# Designing a minibinder for the copper chaperone PCu(A)C

The target is PCu(A)C, a copper chaperone from a Rhodocyclaceae bacterium; the sequence used may be one domain of it. The binding site lies mainly on β-strands and their adjoining loops.

Target sequence: MYRYANAVMIGLVLSCTARAEVTVSDAWVRASLPQQRATGAFMKIHSDGERLRLVGASTAVAGVSEIHEMRIENDIARMGPVDGVEIAPGATVELRPGGYHVMLMDLHRALDVGTEVSLELVFEGADGELRRVPVTAAVKPLNMRVGGHRQ

Starting binder, 64 residues: QEEDIFEQAFLLLRDFLALIYRMSKKDEDFDEEFNEIIKKVESKGFEFLGFDEKNRWIYLKLKK

The two are predicted to dock like this:
Amino acid sequence: MYRYANAVMIGLVLSCTARAEVTVSDAWVRASLPQQRATGAFMKIHSDGERLRLVGASTAVAGVSEIHEMRIENDIARMGPVDGVEIAPGATVELRPGGYHVMLMDLHRALDVGTEVSLELVFEGADGELRRVPVTAAVKPLNMRVGGHRQ
Amino acid sequence: QEEDIFEQAFLLLRDFLALIYRMSKKDEDFDEEFNEIIKKVESKGFEFLGFDEKNRWIYLKLKK
């Protein structure tokens, strides 16, 4: 009862405090020309076992960062800001030009291929608590497609 | 090709939203830049339908 009860309590507490992790992979930013003041950031976001909501982003290279969505439906292409992106438990969401993405606006400088951009993503967890996740994104050529996939 | 259409629409909408953002921040004449974006939109097979100022969404129509 003594040690086993304490060990069970400690073990259960440790197991209960293990949180699902968010993994951001394949992060990249489209290169920009000196006259371009905006670009997109793209990535894959995986939630290990908790519902997450991507609610914000920031970076030192842009004055404004917003979460945007693009859709094409009934021959209408449309794009604009959204309040957040839901990531279901155990799901992977891809941020891509034709879907959800991070829009970087008011760029302070041109973004050159072969360099990196530091981003900070803000997630809202199921408990309503905010988490800030640093992401390093590679700057890719103006016409490069993410992942090389064809759909 | 569907993927090419998505990429072209993204680039047009990105450029358009970037211009709209600058117009909201500066009291300058943007008529030339706006006309150039409209020409670019048309040349890529789209038509500018409108900008909803309240939600800040831009709408283009695919021609065909």
């Amino acid at each position: 009862m003594y040690r086993y009860a304490n060990a069970v309590m400690i073990g259960l507490v440790l197991s209960c405090t293990a949180r699902a992790e968010v993994t951001v992979s394949d992060a990249w930013v489209r290169a920009s020309l000196p006259q371009q003041r905006a670009t997109g950031a793209f990535m894959k976001i995986h939630s290990d076992g908790e519902r997450l909501r991507l609610v914000g982003a920031s970076t030192a290279v842009a004055g404004v960062s917003e979460i945007h969505e693009m859709r094409i439906e009934n021959d209408i292409a449309r794009m604009g800001p959204v309040d957040g992106v839901e990531i279901a438990p155990g799901a992977t969401v891809e941020l891509r030009p034709g879907g959800y993405h991070v829009m970087l606006m008011d760029l302070h400088r041109a973004l050159d291929v072969g360099t990196e951009v530091s981003l900070e993503l803000v997630f809202e967890g199921a408990d309503g608590e905010l988490r800030r996740v640093p992401v390093t994104a590679a700057v890719k050529p103006l016409n490069m497609r993410v992942g090389g996939h064809r759909q | 090709q569907e993927e090419d259409i998505f990429e072209q629409a993204f680039l047009l909408l990105r450029d358009f939203l970037a211009l709209i953002y600058r117009m909201s921040k500066k009291d300058e004449d943007f008529d030339e830049e706006f006309n150039e974006i409209i020409k670019k939109v048309e040349s890529k097979g789209f038509e500018f339908l409108g900008f909803d100022e309240k939600n800040r969404w831009i709408y283009l129509k695919l021609k065909k």

The binder lays its first helix across the site and pairs a strand with the target's backbone at A77 and M79. Nothing here is assayed: all structures and effects on binding are a model's predictions. Each variant is compared with its parent, the best design so far, which stays in place unless a variant improves on it. Replacements are always in the binder.

## The central face of the helix

Would F10I with L13F make the binder better? Probably not; it looks far worse. Binder F10 lies against target F42, M70, M79, P97 and H101, while isoleucine keeps only P97 and H101. F13 meets the same partners as leucine. A poorly filled pocket at position 10 is a plausible cause, though the two replacements cannot be separated.

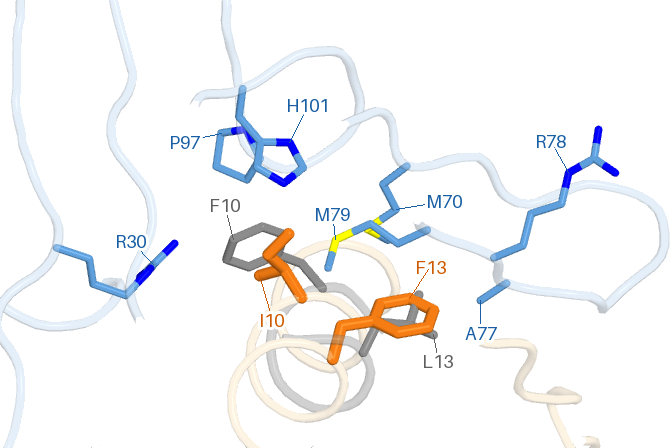
F10I and L13F near target M70, M79, P97 and H101, with old side chains gray, new ones orange and target residues blue. Only one of the repeated predictions is pictured each time, with dashes for its possible hydrogen bonds; the discussion ignores those that don't recur across predictions.

Does R14W with W57T leave binding unchanged? No, predicted binding goes down. W14 removes a positive charge near target R30 and adds contact with R30 and G40. On the binder's strand, however, threonine loses tryptophan's contacts with target E69 and G80 and its hydrogen bond to the P81 backbone. Either replacement could be responsible.

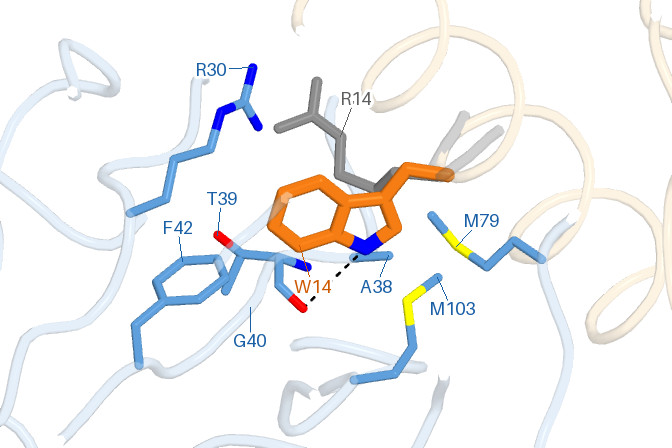
R14W beside target R30, A38, T39, G40 and M103.

How do A9Y and F10Y change affinity? They probably lower it sharply. Y10 gains a hydrogen bond to the backbone of target G40 but leaves M70, as does binder F6. Y9 touches target M70 and I72, and a ring in place of alanine's methyl may wedge the helix away.

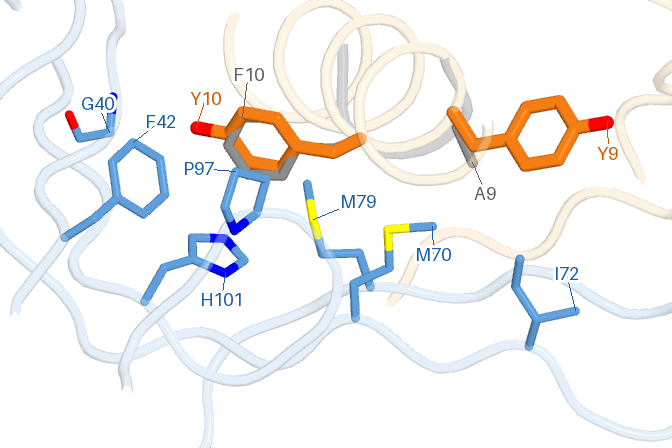
A9Y and F10Y near target G40, F42, M70 and I72.

How do F10Y and R22E alter the interaction? It is predicted to be enhanced, and this variant becomes the parent. With A9 retained, Y10 bonds to the target's G40 backbone while keeping all of phenylalanine's partners, including M70. E22 turns a likely repulsion from target R37 into a salt bridge. Both changes make chemical sense, but their shares are unknown.

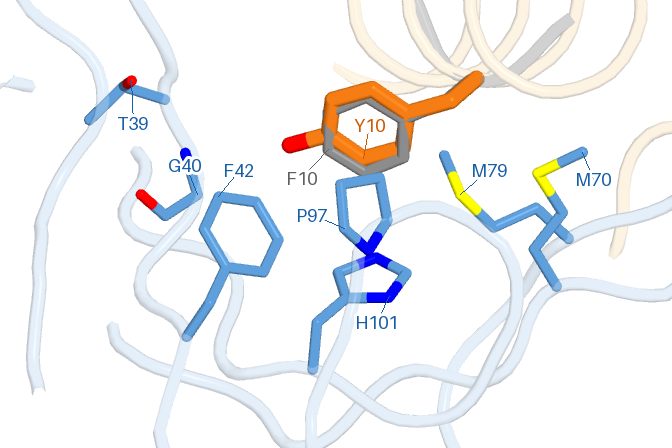
F10Y among target G40, F42, M70, M79, P97 and H101.

What follows for target engagement from E2Q, A9Y and Y10F? Probably much weaker engagement. Position 2 has no lasting contact either way. Y9 presses on target M70, I72 and A77, which alanine only grazes, while F10 lacks both the G40 hydrogen bond and the M70 contact. Position 10 thus loses M70 alongside Y9 whichever ring it carries, suggesting crowding.

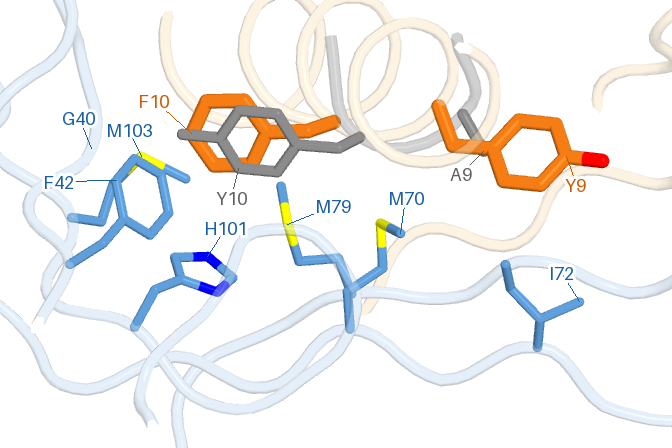
A9Y and Y10F near target G40, M70, I72 and M103.

## The helix ends and flanks, and the paired strand

Would E3Q, I5V and K25R make the binder better? Probably not; it looks unchanged. Q3 brushes target V146, and V5 gives up a faint contact with I72. R25 forms a salt bridge with target D106 but also approaches the positive R37, so its effects may cancel.

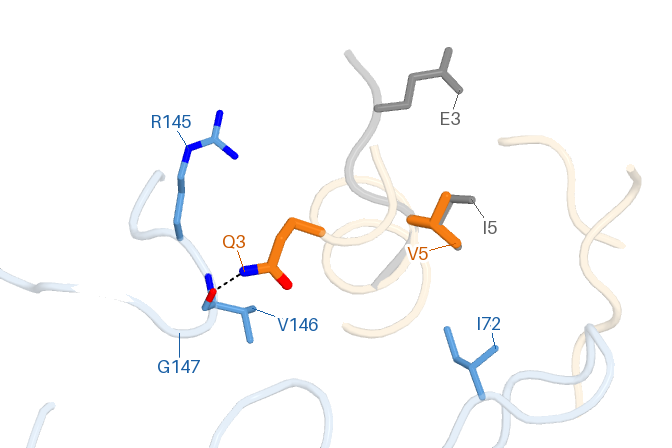
E3Q and I5V near target I72 and V146, with the old binder laid onto the new pose.

Do D4N, F6L and E22D leave binding unchanged? Yes, predicted binding is about the same. Position 4 stays off the target, and L6 keeps the contact with target I72 while adding G98. The shorter D22 loses the salt bridge to target R37, which suggests that avoiding positive charge here matters more than the bridge itself.

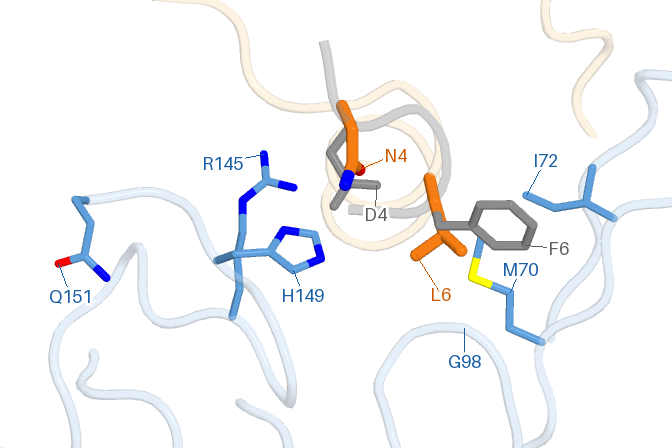
F6L and D4N, with target M70, I72 and G98.

How do F6Y, R14F and F46Y change affinity? They probably lower it. Y6 still meets target I72, and Y46 loses only a glancing contact with A77. F14 keeps arginine's contacts with target A38 and M103 and adds T39, but binder E7 loses its salt bridge to target R30. That indirect loss may outweigh the new contacts, including those E7 makes with target V146.

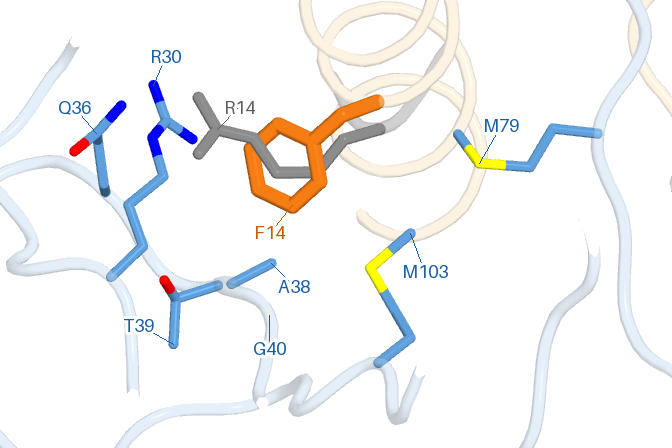
R14F beside target R30, A38, T39 and M103.

How do Q1K, E2L and I58V alter the interaction? They are predicted to leave it essentially unaltered. Positions 1 and 2 remain clear of the target. Position 58 pairs with target M79 through its backbone, which valine, β-branched like isoleucine, preserves. Binder Y59 slips off target I76 without evident cost.

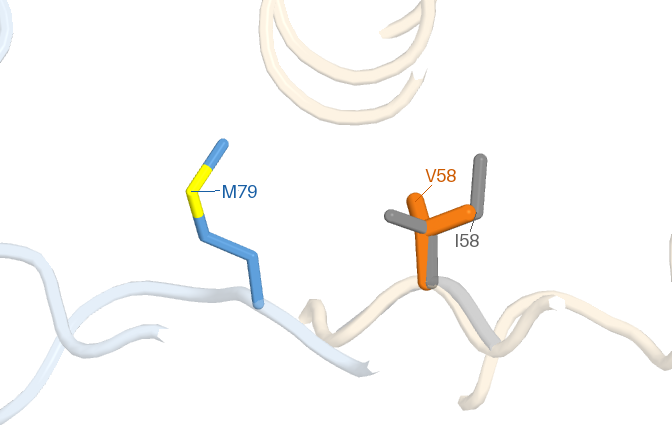
I58V next to target M79.

What do E7N and R14Y mean for target engagement? Probably much weaker engagement. Neutral N7 gives up the salt bridge to target R30 and only skims M144 and V146. Y14 leaves target A38 but hydrogen-bonds to the T39 and G40 backbone. Those bonds apparently do not make up for losing E7, R14 or both.

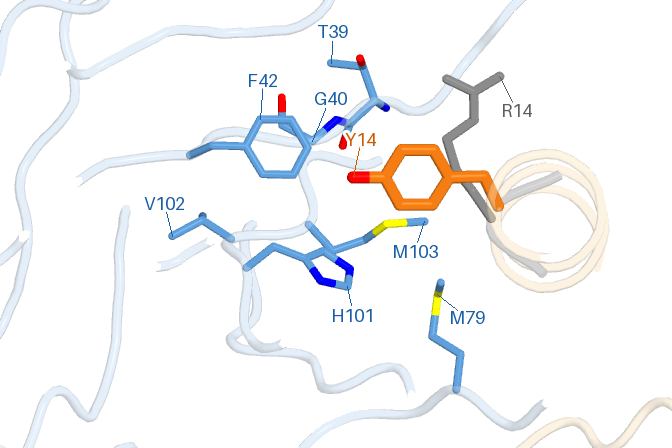
R14Y near target T39, G40 and M103.

## The helix and strand along the methionine patch

Would Y10F, E22R and V41I make the binder better? Probably not; it looks worse. F10 still occupies the pocket but cannot hydrogen-bond to target G40, and R22 touches target R37 without a salt bridge. Binder L13 also loses target A77 and R78. Since position 41 is away from the interface, this reversal supports the value of Y10 and E22 as a pair.

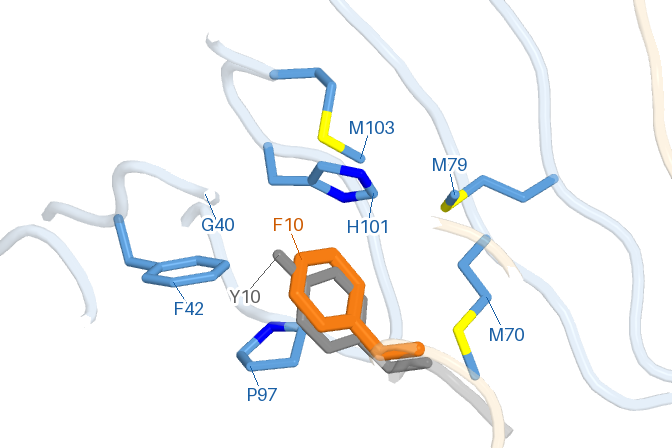
Y10F among target G40, F42, M70, M79 and M103.

Do E2F, I58L and L62F leave binding unchanged? No, predicted binding falls steeply, and the complex cannot be modelled with confidence. In the parent, positions 58 and 62 pair with the backbone of target M79 and D75. Altered packing might disturb that strand, but there are no reliable new contacts to test the idea.

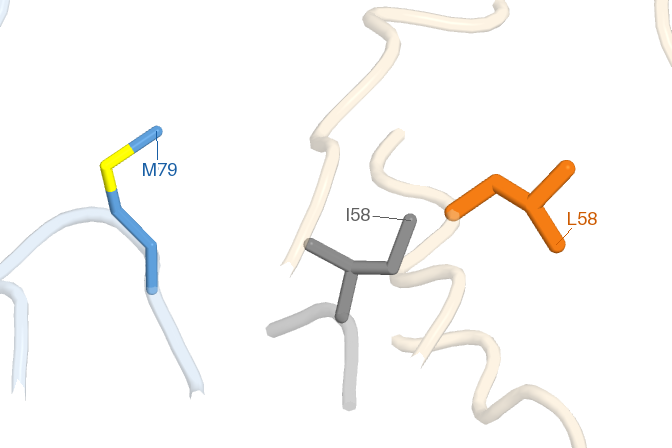
I58L beside target M79, with the variant laid onto the parent's pose.

How do I5V, E7Y and L13V change affinity? They probably lower it greatly. Position 5 still just brushes target I72. Y7 trades the salt bridge with target R30 for a hydrogen bond and touches P97. Leucine at 13 spans target M70, A77, R78 and M79, whereas valine reaches only M79, and binder L17 loses M79. Thinner hydrophobic packing and the missing charge may both contribute.

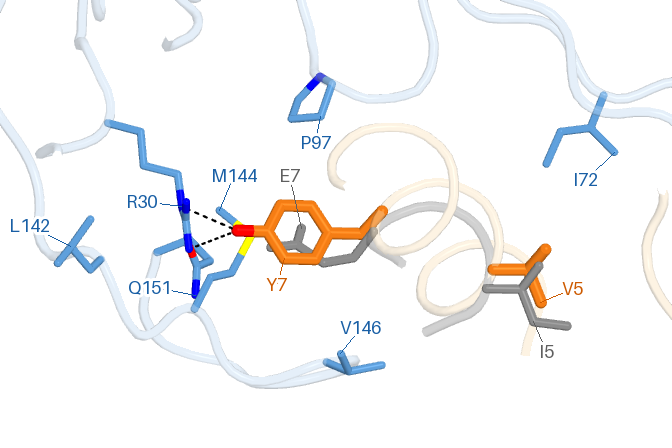
E7Y and I5V near target R30, I72 and P97.

How do D4E, L11M and E22K alter the interaction? It is predicted to be diminished. Position 4 remains out of contact, while M11 leaves target R30 and merely grazes L142. K22 loses the salt bridge to target R37. D22 does so too without apparent harm, so lysine's positive charge or the change at 11 is the likelier cause.

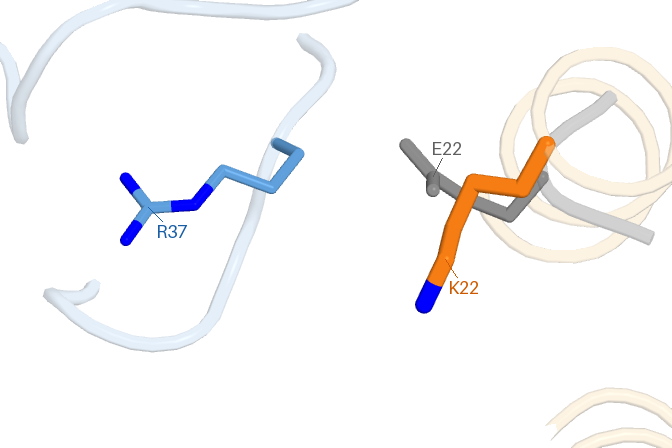
E22K and target R37.

What follows for target engagement from L13F and Y21T? Probably weaker engagement. F13 keeps leucine's partners, but binder Y10 loses target M79, perhaps displaced by the added bulk. The small T21 no longer reaches target V64 and makes only light contact with M105 and D106. Neither replacement can be singled out.

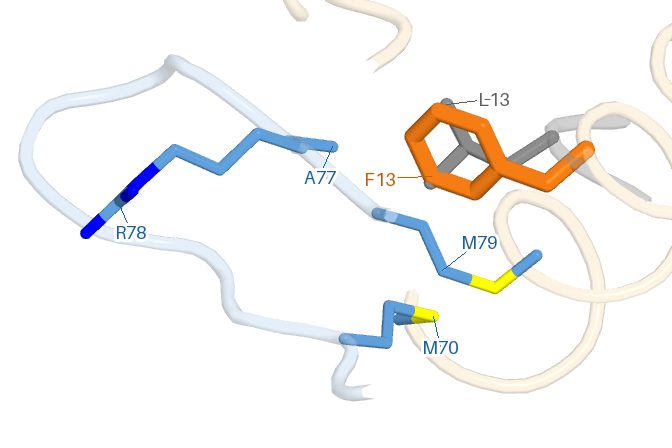
L13F against target M70, A77, R78 and M79.

## The rim and pocket around the helix's first turns

Would Q1D, F6I and I58V make the binder better? Probably yes, and this variant becomes the parent. D1 makes no lasting contact, I6 meets target I72 as phenylalanine does, and V58 keeps the backbone pairing with M79. The contacts do not explain the gain. I58V also appears in an earlier, neutral variant, which tentatively points to the other two replacements.

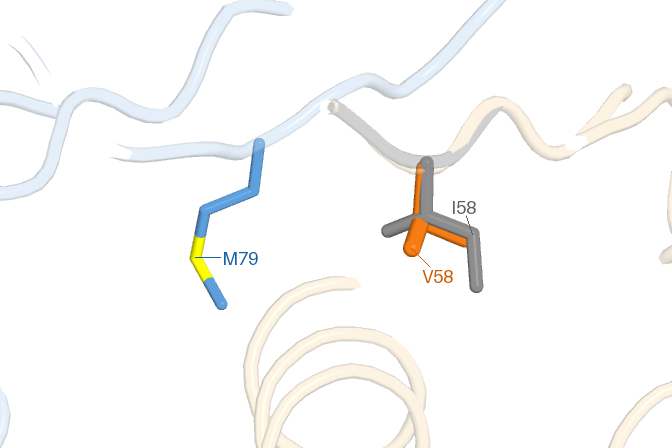
I58V alongside target M79.

Do I6E, Y10I and R14N leave binding unchanged? No, predicted binding goes down. E6 keeps target I72 and adds a salt bridge to R96. However, I10 loses target F42, M79 and H101, and N14 loses A38, retaining M103. As with F10I, isoleucine seems too small for the pocket, though it is again not tested alone.

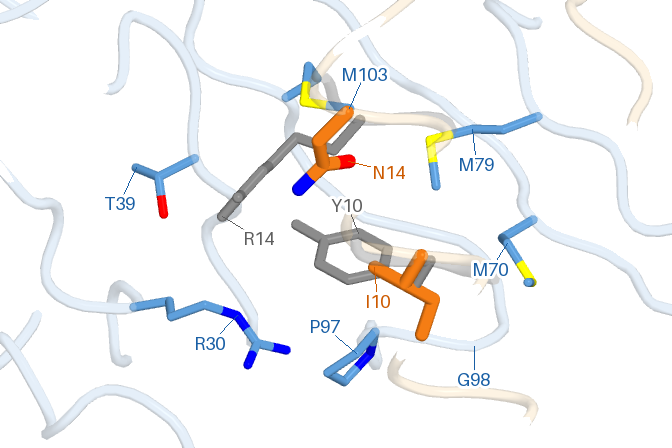
Y10I and R14N near target R30, M70, M79, P97 and M103.

## The whole interface

The best design carries Q1D, F6I, F10Y, R22E and I58V. It is predicted to bind better than the starting design, and its interface is modelled with confidence.

Final sequence: DEEDIIEQAYLLLRDFLALIYEMSKKDEDFDEEFNEIIKKVESKGFEFLGFDEKNRWVYLKLKK

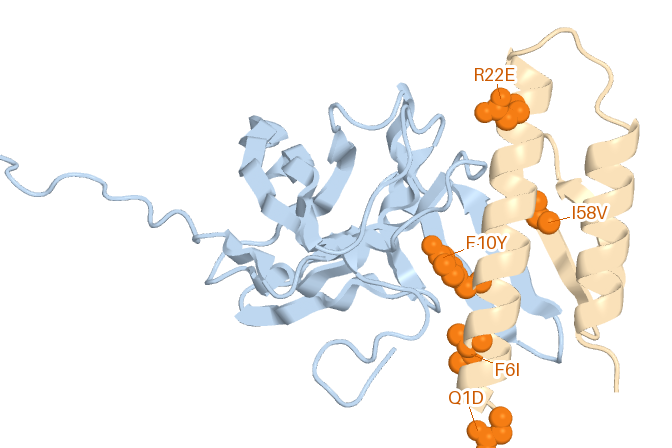
The final complex, with the target pale blue, the binder pale orange and side chains that differ from the start as orange spheres.

The predictions favor an aromatic ring at binder position 10, filling the pocket of target F42, M70, M79, P97 and H101. Tyrosine is the preferred choice, although its hydrogen bond to G40 is absent from the final model. Around it, they favor a small alanine at 9, leucine at 13 and an aliphatic side chain at 6 against target I72.

Toward the target's arginines, they favor glutamate at 7 facing R30 and an acidic residue at 22 near R37. R14 is worth keeping despite its closeness to R30, since every variant replacing it is predicted to bind less well. L11, Y21 and W57 have thinner support. The binder's strand should keep its backbone pairing with target M79, A77 and D75, with valine or isoleucine at 58.

The predictions argue against bulk at 9, isoleucine at 10, phenylalanine or valine at 13, loss of the charge at 7 and positive charge at 22. Because every variant combines replacements, these preferences are inferences from overlapping comparisons.